The chosen site on tRNA-specific adenosine deaminase from Alphaproteobacteria asks a binder to pair with the exposed edge of a strand, cover the nonpolar side chains beside it, and accommodate both acidic and basic residues around the rim. Every effect on binding described here is a computational call on a predicted interface, and neither structures nor outcomes are measured.

Target sequence: MSYQIDYMRIAIEEAMKAKNKQEVPVGAVIVDDKGEVIAKAHNLVELNNNSTCHAEKLVIEKVLHITGNRFLNTYDLWVTLEPCIMCAGIIKQTRIRRLYFGAEDKKGGAIENGPQVLKKDEANGSIEIYSGFLQDESELLLKDFFSKLRSN

Starting design, a 79-residue minibinder: SPYPYFRVSRDPEKARAMLRKMKERFGGSDDPQLRELAALFTAEDLADPKFNAREMLQEVFARYADNEEFKQFLREEQQ

Computed backbone of the complex, before any changes:
Amino acid sequence: MSYQIDYMRIAIEEAMKAKNKQEVPVGAVIVDDKGEVIAKAHNLVELNNNSTCHAEKLVIEKVLHITGNRFLNTYDLWVTLEPCIMCAGIIKQTRIRRLYFGAEDKKGGAIENGPQVLKKDEANGSIEIYSGFLQDESELLLKDFFSKLRSN
Amino acid sequence: SPYPYFRVSRDPEKARAMLRKMKERFGGSDDPQLRELAALFTAEDLADPKFNAREMLQEVFARYADNEEFKQFLREEQQ
């Protein structure tokens, strides 16, 4: 049976690609209102030498380019890690319909933690947020990645 | 609050309890989608310690996000 949670598994596969490139293992997928995966991306900060090349930003830019739309209010974003303040702002600006995320980011996150830029605010509109999706898997990837960096 | 924000609990027993509430609420629903939800798992599943209630709850949250009665149930449970 094909489950909706499979989108987060696809995002985790993208996160593993980032890990294999020595990138922080964050992956993201955008799905349209028919359930089709439109684009996927992963963290490329080191490879692109660009601190803004987060999975969320990259996948959103791909979908804006593919669709020609200015706003993504019929699209859902699945990302393995809680978005930072930059990506939360991009999510807000592009009017993403639903945000699904896995692991919390207590240091850099901006949804449940930190400035909480998408929570109950008239300016945020109707963005729906679902968290905790495959959280243990996402946390394991991050823990393994940062553990190996310290060993080296 | 009209702002829909829902977290899947890390506690498997809370996830089982939530699924049980959904089955009780929606098992006799007039909405065929919600009857389908209630039929995705059985009382025997919820009693089985090997049943992955957290993963089922994740699927339910994602699959039924378009259903307003389902989302209203979630808002009620957050309070």

The binder lays its N-terminal loop along the target's Ile129 and Ser131, backbone to backbone, while its fourth helix rests against the target's Trp78, Tyr130 and Phe133. Each candidate is made from the best design so far, the parent, and compared with it.

E55H replaces the binder's Glu55, which forms a salt bridge from the fourth helix to the target's Arg9. In this variant, the predicted interaction with the target is weakened. His55 finds no steady partner, and a new contact between binder Leu74 and target Tyr130 apparently cannot make up for the lost charge pair.

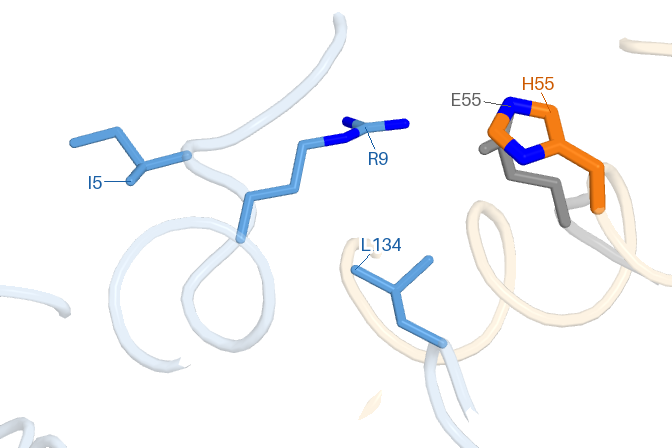
E55H near target Ile5, Arg9 and Leu134, with the old side chain gray, the new one orange and target residues blue. These views use one predicted model apiece and draw its polar contacts as dashes; the text goes by what most predictions agree on, which may be fewer bonds.

E55T puts a short hydroxyl side chain in place of the same partner of Arg9. The variant's computed affinity decreases. Thr55 has no lasting target contact, and binder Ala65 loses its backbone hydrogen bond to target Arg98. Both replacements remove the carboxylate, the likely common cause, so Glu55 stays.

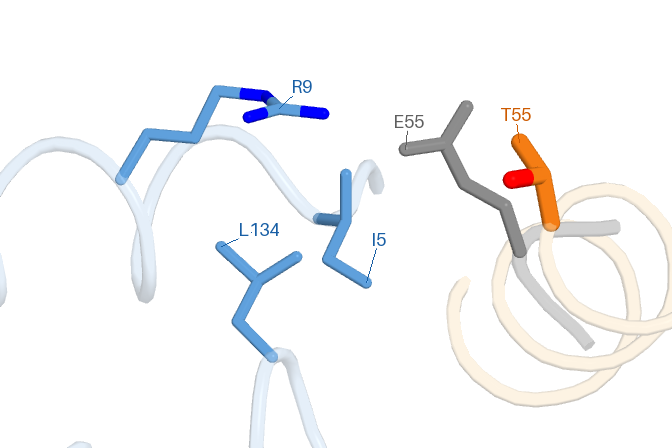
E55T with target Ile5, Arg9 and Leu134.

Q58R changes the binder's Gln58, one helical turn along, which packs against target Ile5 and Phe133 and hydrogen-bonds to the backbone of Leu134. The prediction flags it as probably looser than the parent. Arg58 touches Phe133 and Leu134 without that hydrogen bond, and the Glu55 salt bridge disappears, although binder Arg63 reaches target Gln4. A neutral amide seems to fit here better than a long cation.

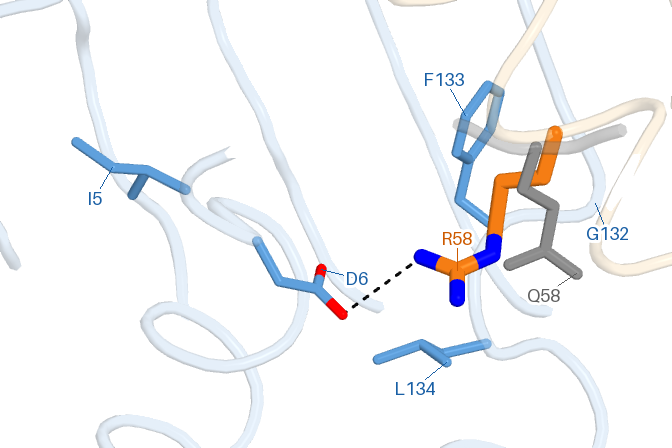
Q58R with target Ile5, Asp6, Gly132, Phe133 and Leu134.

R10E reverses the charge of the binder's loop residue Arg10, which lies against target Gln135 and forms salt bridges with Asp136 and Glu139. Modelled affinity after the edit stands below the parent's. Glu10 still touches Gln135, but loses the bridges and sits near target Glu104. Binder Glu55 gains contact with target Ile5 while approaching Glu137. Repulsion has probably replaced attraction on this acidic face.

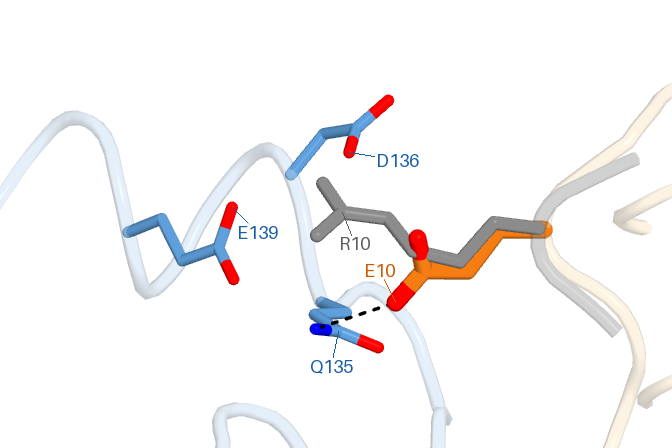
R10E with target Gln135, Asp136 and Glu139.

V8L enlarges the binder's Val8, which pairs with the backbone of target Ser131 and leans on Phe133. The predicted effect on binding is unfavorable. Leu8 keeps both interactions and also touches Gly132, so the contacts do not explain the result. Valine's branching close to the backbone may better suit an extended chain.

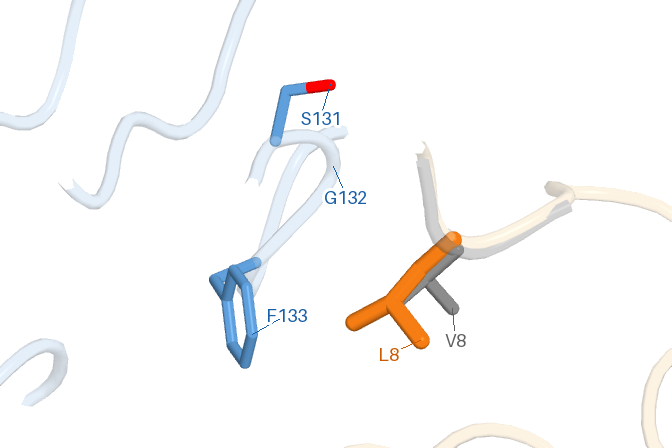
V8L with target Ser131, Gly132 and Phe133.

D66E lengthens the binder's Asp66, which sits in the loop after the fourth helix and forms salt bridges with target Arg97 and Arg98. The mutant is expected to bind less avidly than the parent. Glu66 keeps the bridges and packs against Arg98, but the binder loses its links from Glu55 to Arg9, Phe61 to Tyr130 and Ala65's backbone to Arg98. Accommodating the extra methylene may shift the helix.

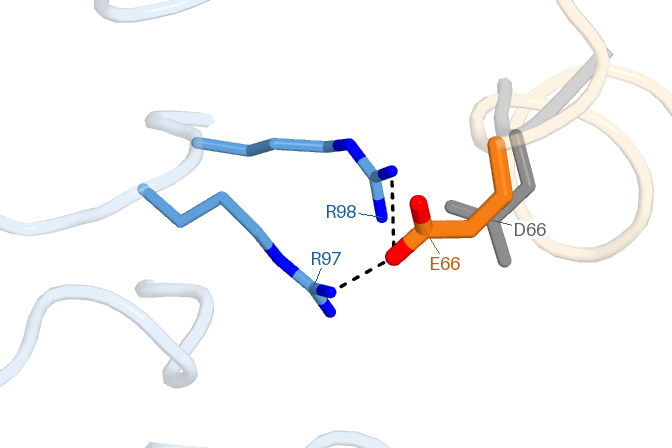
D66E with target Arg97 and Arg98.

R10N puts a short, neutral amide where the binder's Arg10 reaches target Asp136 and Glu139. In this variant, the predicted interaction is greatly weakened. No reliable bound arrangement emerges, so there are no new contacts to interpret. Together with R10E, this suggests that the positive charge matters, though not why asparagine fares so much worse.

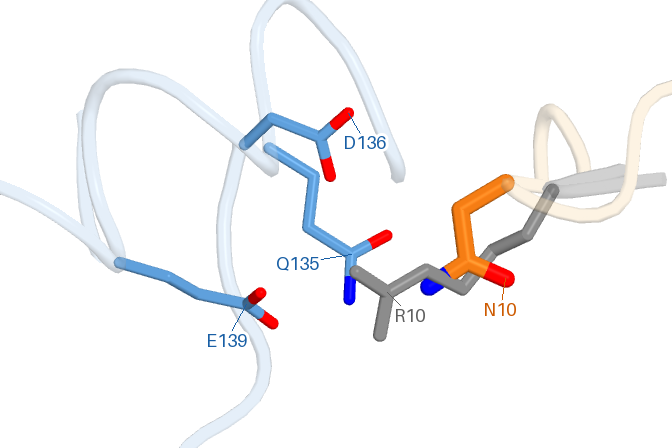
R10N with target Gln135, Asp136 and Glu139.

A65P alters the binder's loop residue Ala65, which touches target Arg98 and hydrogen-bonds to it through the backbone. The variant's modelled affinity decreases. Pro65 keeps the packing but not the hydrogen bond, perhaps because its ring restricts the loop's shape.

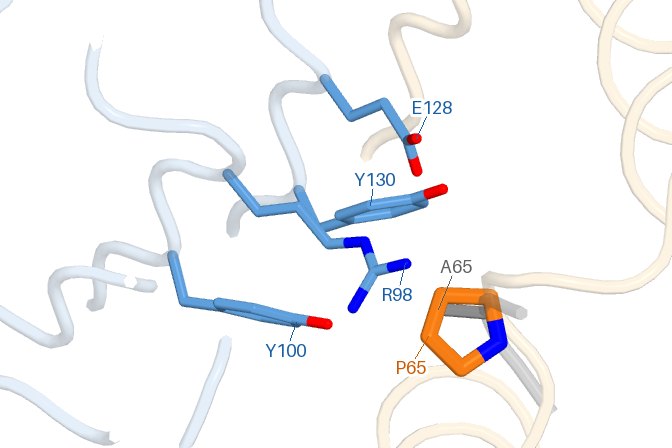
A65P with target Arg98, Tyr100, Glu128 and Tyr130.

A62V adds bulk at the binder's Ala62, which faces target Gln4 and Trp78 from the fourth helix. The prediction marks it as probably tighter than the parent. Val62 lies against Trp78 and Phe133, plausibly filling nonpolar space that alanine leaves open. Elsewhere, binder Tyr3 gains contact with target Ser126, while binder Phe6 and Ala65 stop packing on Tyr130 and Arg98, respectively. A62V is carried forward.

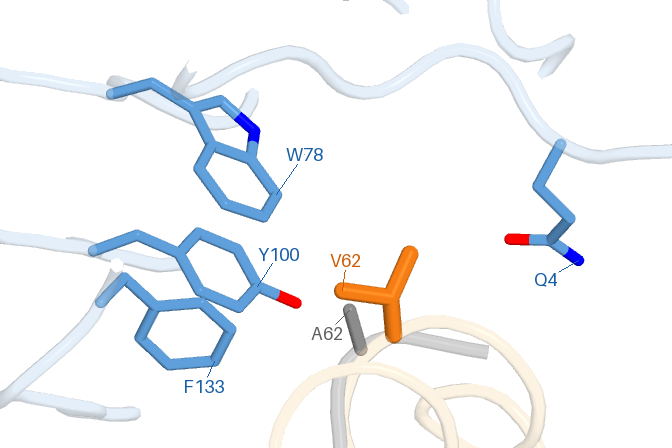
A62V with target Gln4, Trp78, Tyr100 and Phe133.

V62M puts a longer, flexible side chain in place of that valine against target Trp78 and Phe133. Computed affinity now stands far below the parent's. Met62 keeps both aromatic partners but extends to target Asp6, and Ala65 loses its hydrogen bond to Arg98. The space appears large enough for valine and too small for methionine.

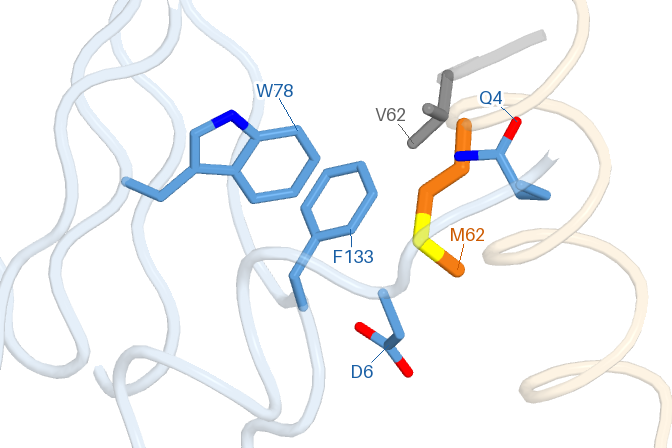
V62M with target Gln4, Asp6, Trp78 and Phe133.

K71D reverses the charge of Lys71 in the binder's fifth helix, which forms a salt bridge with target Glu128 but also lies near the like-charged Arg98. The predicted effect is unfavorable. Asp71 now faces Glu128 with the same charge, which likely outweighs any relief near Arg98. Binder Phe6 regains Tyr130, while Tyr3 and Pro4 lose contact with target Ser126 and Glu128, respectively.

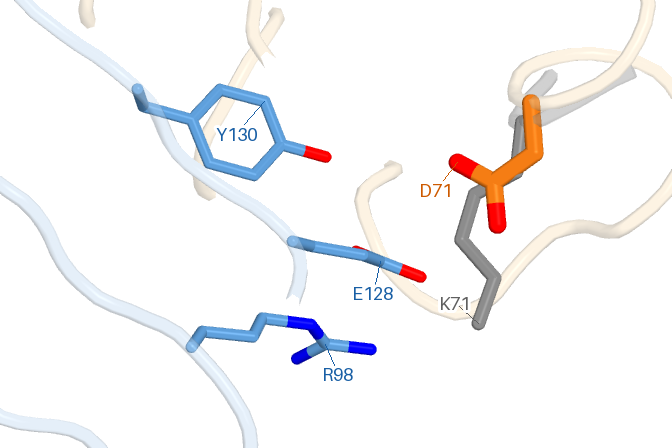
K71D with target Arg98, Glu128 and Tyr130.

Y5V shrinks the binder's loop residue Tyr5, which in the current parent packs against target Ile111, Glu112 and Ile129. The mutant is expected to bind far more avidly than the parent. Val5 retains Glu112 and Ile129, and the loop resettles. Binder Tyr3 leaves Ser126, hydrogen-bonds to the backbone of Ile111 and packs on Gln116 and Leu118, while binder Pro4 gives up Glu128 and its backbone bond to Ile129. Removing the ring probably makes room for this arrangement. Y5V joins A62V in the parent.

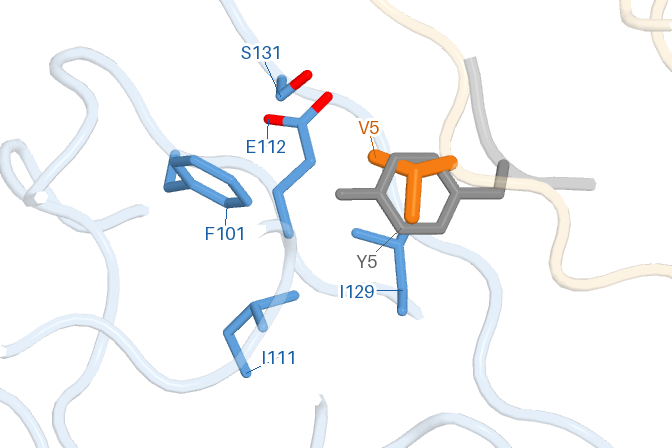
Y5V with target Phe101, Ile111, Glu112, Ile129 and Ser131.

D66S removes the charge from the binder's Asp66, whose salt bridge in this parent is with target Arg98. In this variant, the modelled interaction is weakened. Ser66 offers Arg98 only a hydrogen bond, although binder Lys71 is no longer close to that arginine. Considering D66E as well, the position seems to need both aspartate's charge and its short reach.

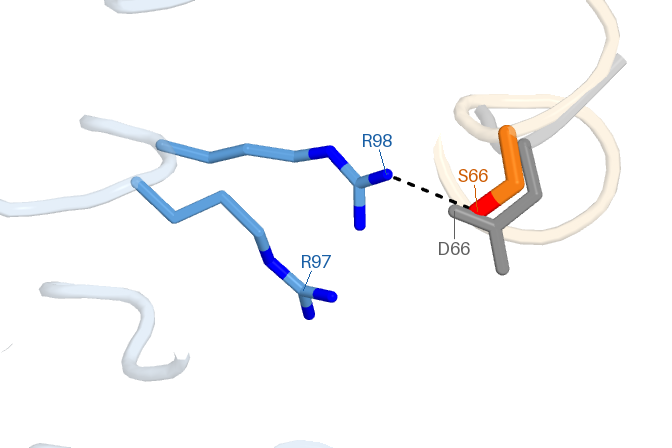
D66S with target Arg97 and Arg98.

V5F restores an aromatic ring where the binder's Val5 touches target Glu112 and Ile129. The variant's predicted affinity decreases sharply. Phe5 has the same partners, but binder Tyr3 loses Gln116 and its hydrogen bond to Ile111, while binder Arg63 picks up target Met1. Since tyrosine and phenylalanine both trail valine, ring bulk is a likelier problem than the hydroxyl.

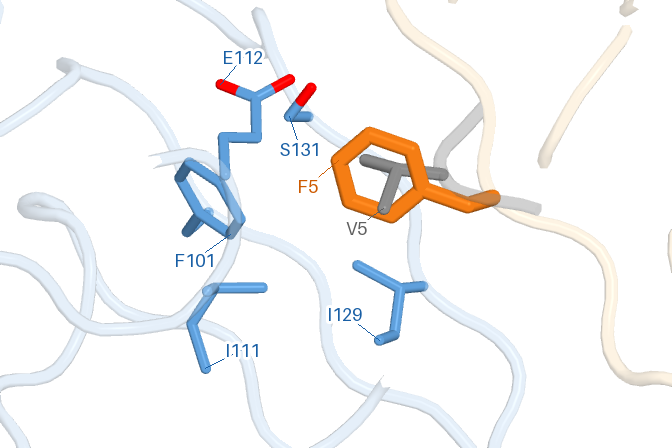
V5F with target Phe101, Ile111, Glu112, Ile129 and Ser131.

V8N introduces a polar side chain at the binder's Val8, which now touches target Gly132 and Phe133 while pairing with Ser131. It is flagged in the prediction as probably much looser than the parent. Asn8 keeps the backbone bond and Gly132 but loses Phe133. An amide is presumably a poor cover for that ring, and, like leucine, asparagine lacks valine's strand-favoring shape.

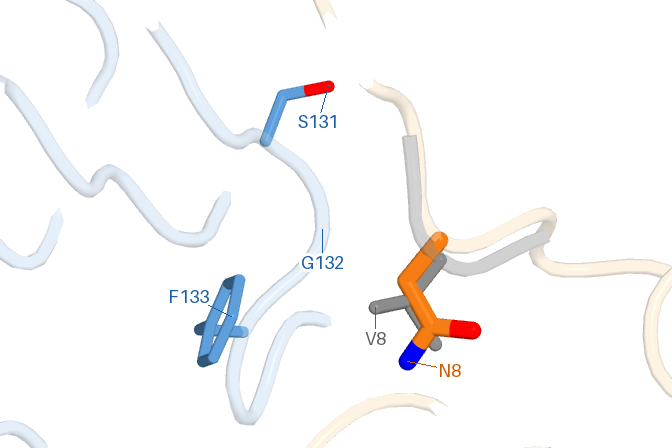
V8N with target Ser131, Gly132 and Phe133.

Y3L replaces the binder's Tyr3, which hydrogen-bonds to the backbone of target Ile111 and packs against Ile111, Gln116, Leu118, Lys119 and Ile129. Modelled affinity after the edit stands above the parent's. Leu3 gives up Ile111 and Gln116, pairs with the backbone of Leu118, and nestles among Leu118, Lys119, Lys120, Ile127 and Ile129. Binder Ser1 gains a backbone bond to target Lys120, Pro2 takes over Gln116, and Val5 reaches Phe101. The smaller aliphatic side chain probably lets the chain end lie closer to the target. Y3L is kept.

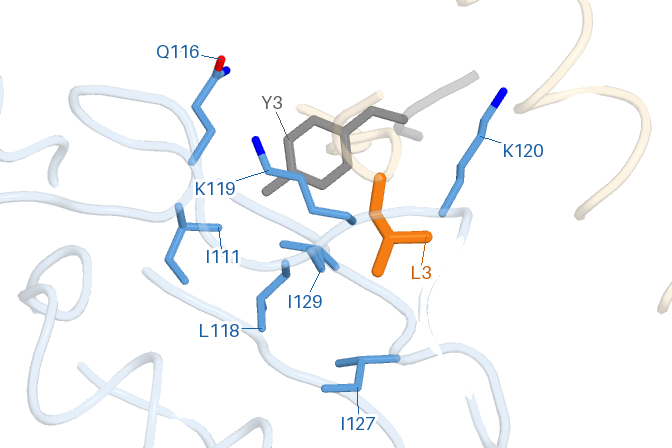
Y3L with target Ile111, Gln116, Leu118, Lys119, Lys120, Ile127 and Ile129.

The best design overall combines A62V, Y5V and Y3L. It is predicted to bind far better than the starting design, with a confidently modelled interface.

Final design: SPLPVFRVSRDPEKARAMLRKMKERFGGSDDPQLRELAALFTAEDLADPKFNAREMLQEVFVRYADNEEFKQFLREEQQ

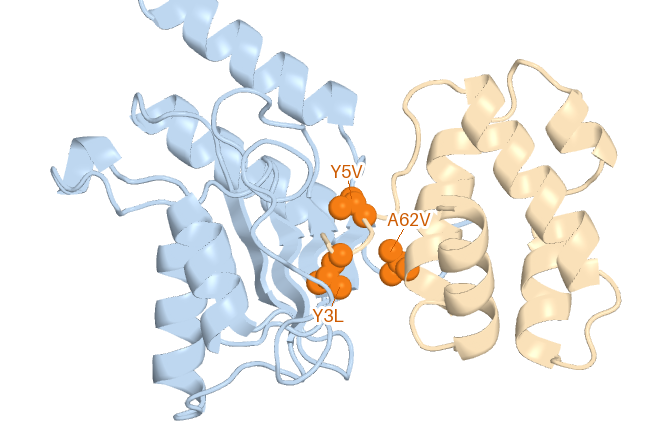
The final complex, with the target pale blue, the binder pale orange and side chains that differ from the start as orange spheres.

For this target, the predictions favor an extended binder segment that pairs with the backbone of target Leu118, Ile129 and Ser131 and carries modest aliphatic side chains: leucine at binder position 3 and valine at 5 and 8. On the fourth helix, they favor valine at 62 against target Trp78 and Phe133, and glutamine at 58 for the backbone of Leu134.

Around the rim, they favor matched charges, with binder Arg10 facing target Asp136 and Glu139, Asp66 facing Arg98, and Lys71 facing Glu128. Glu55 outperforms both of its replacements, although its bridge to target Arg9 is absent from the final model. Binder Phe6, Arg7, Arg54 and Phe61 also sit in the interface, but their preferences are untested.

The predictions argue against aromatic rings at binder position 5, methionine at 62, leucine or asparagine at 8, arginine at 58, proline at 65, a longer or neutral side chain at 66, and loss of the positive charge at 10 or its reversal at 71. Where the surface is nonpolar, they favor a side chain that fits the space over a larger one that merely touches more of it.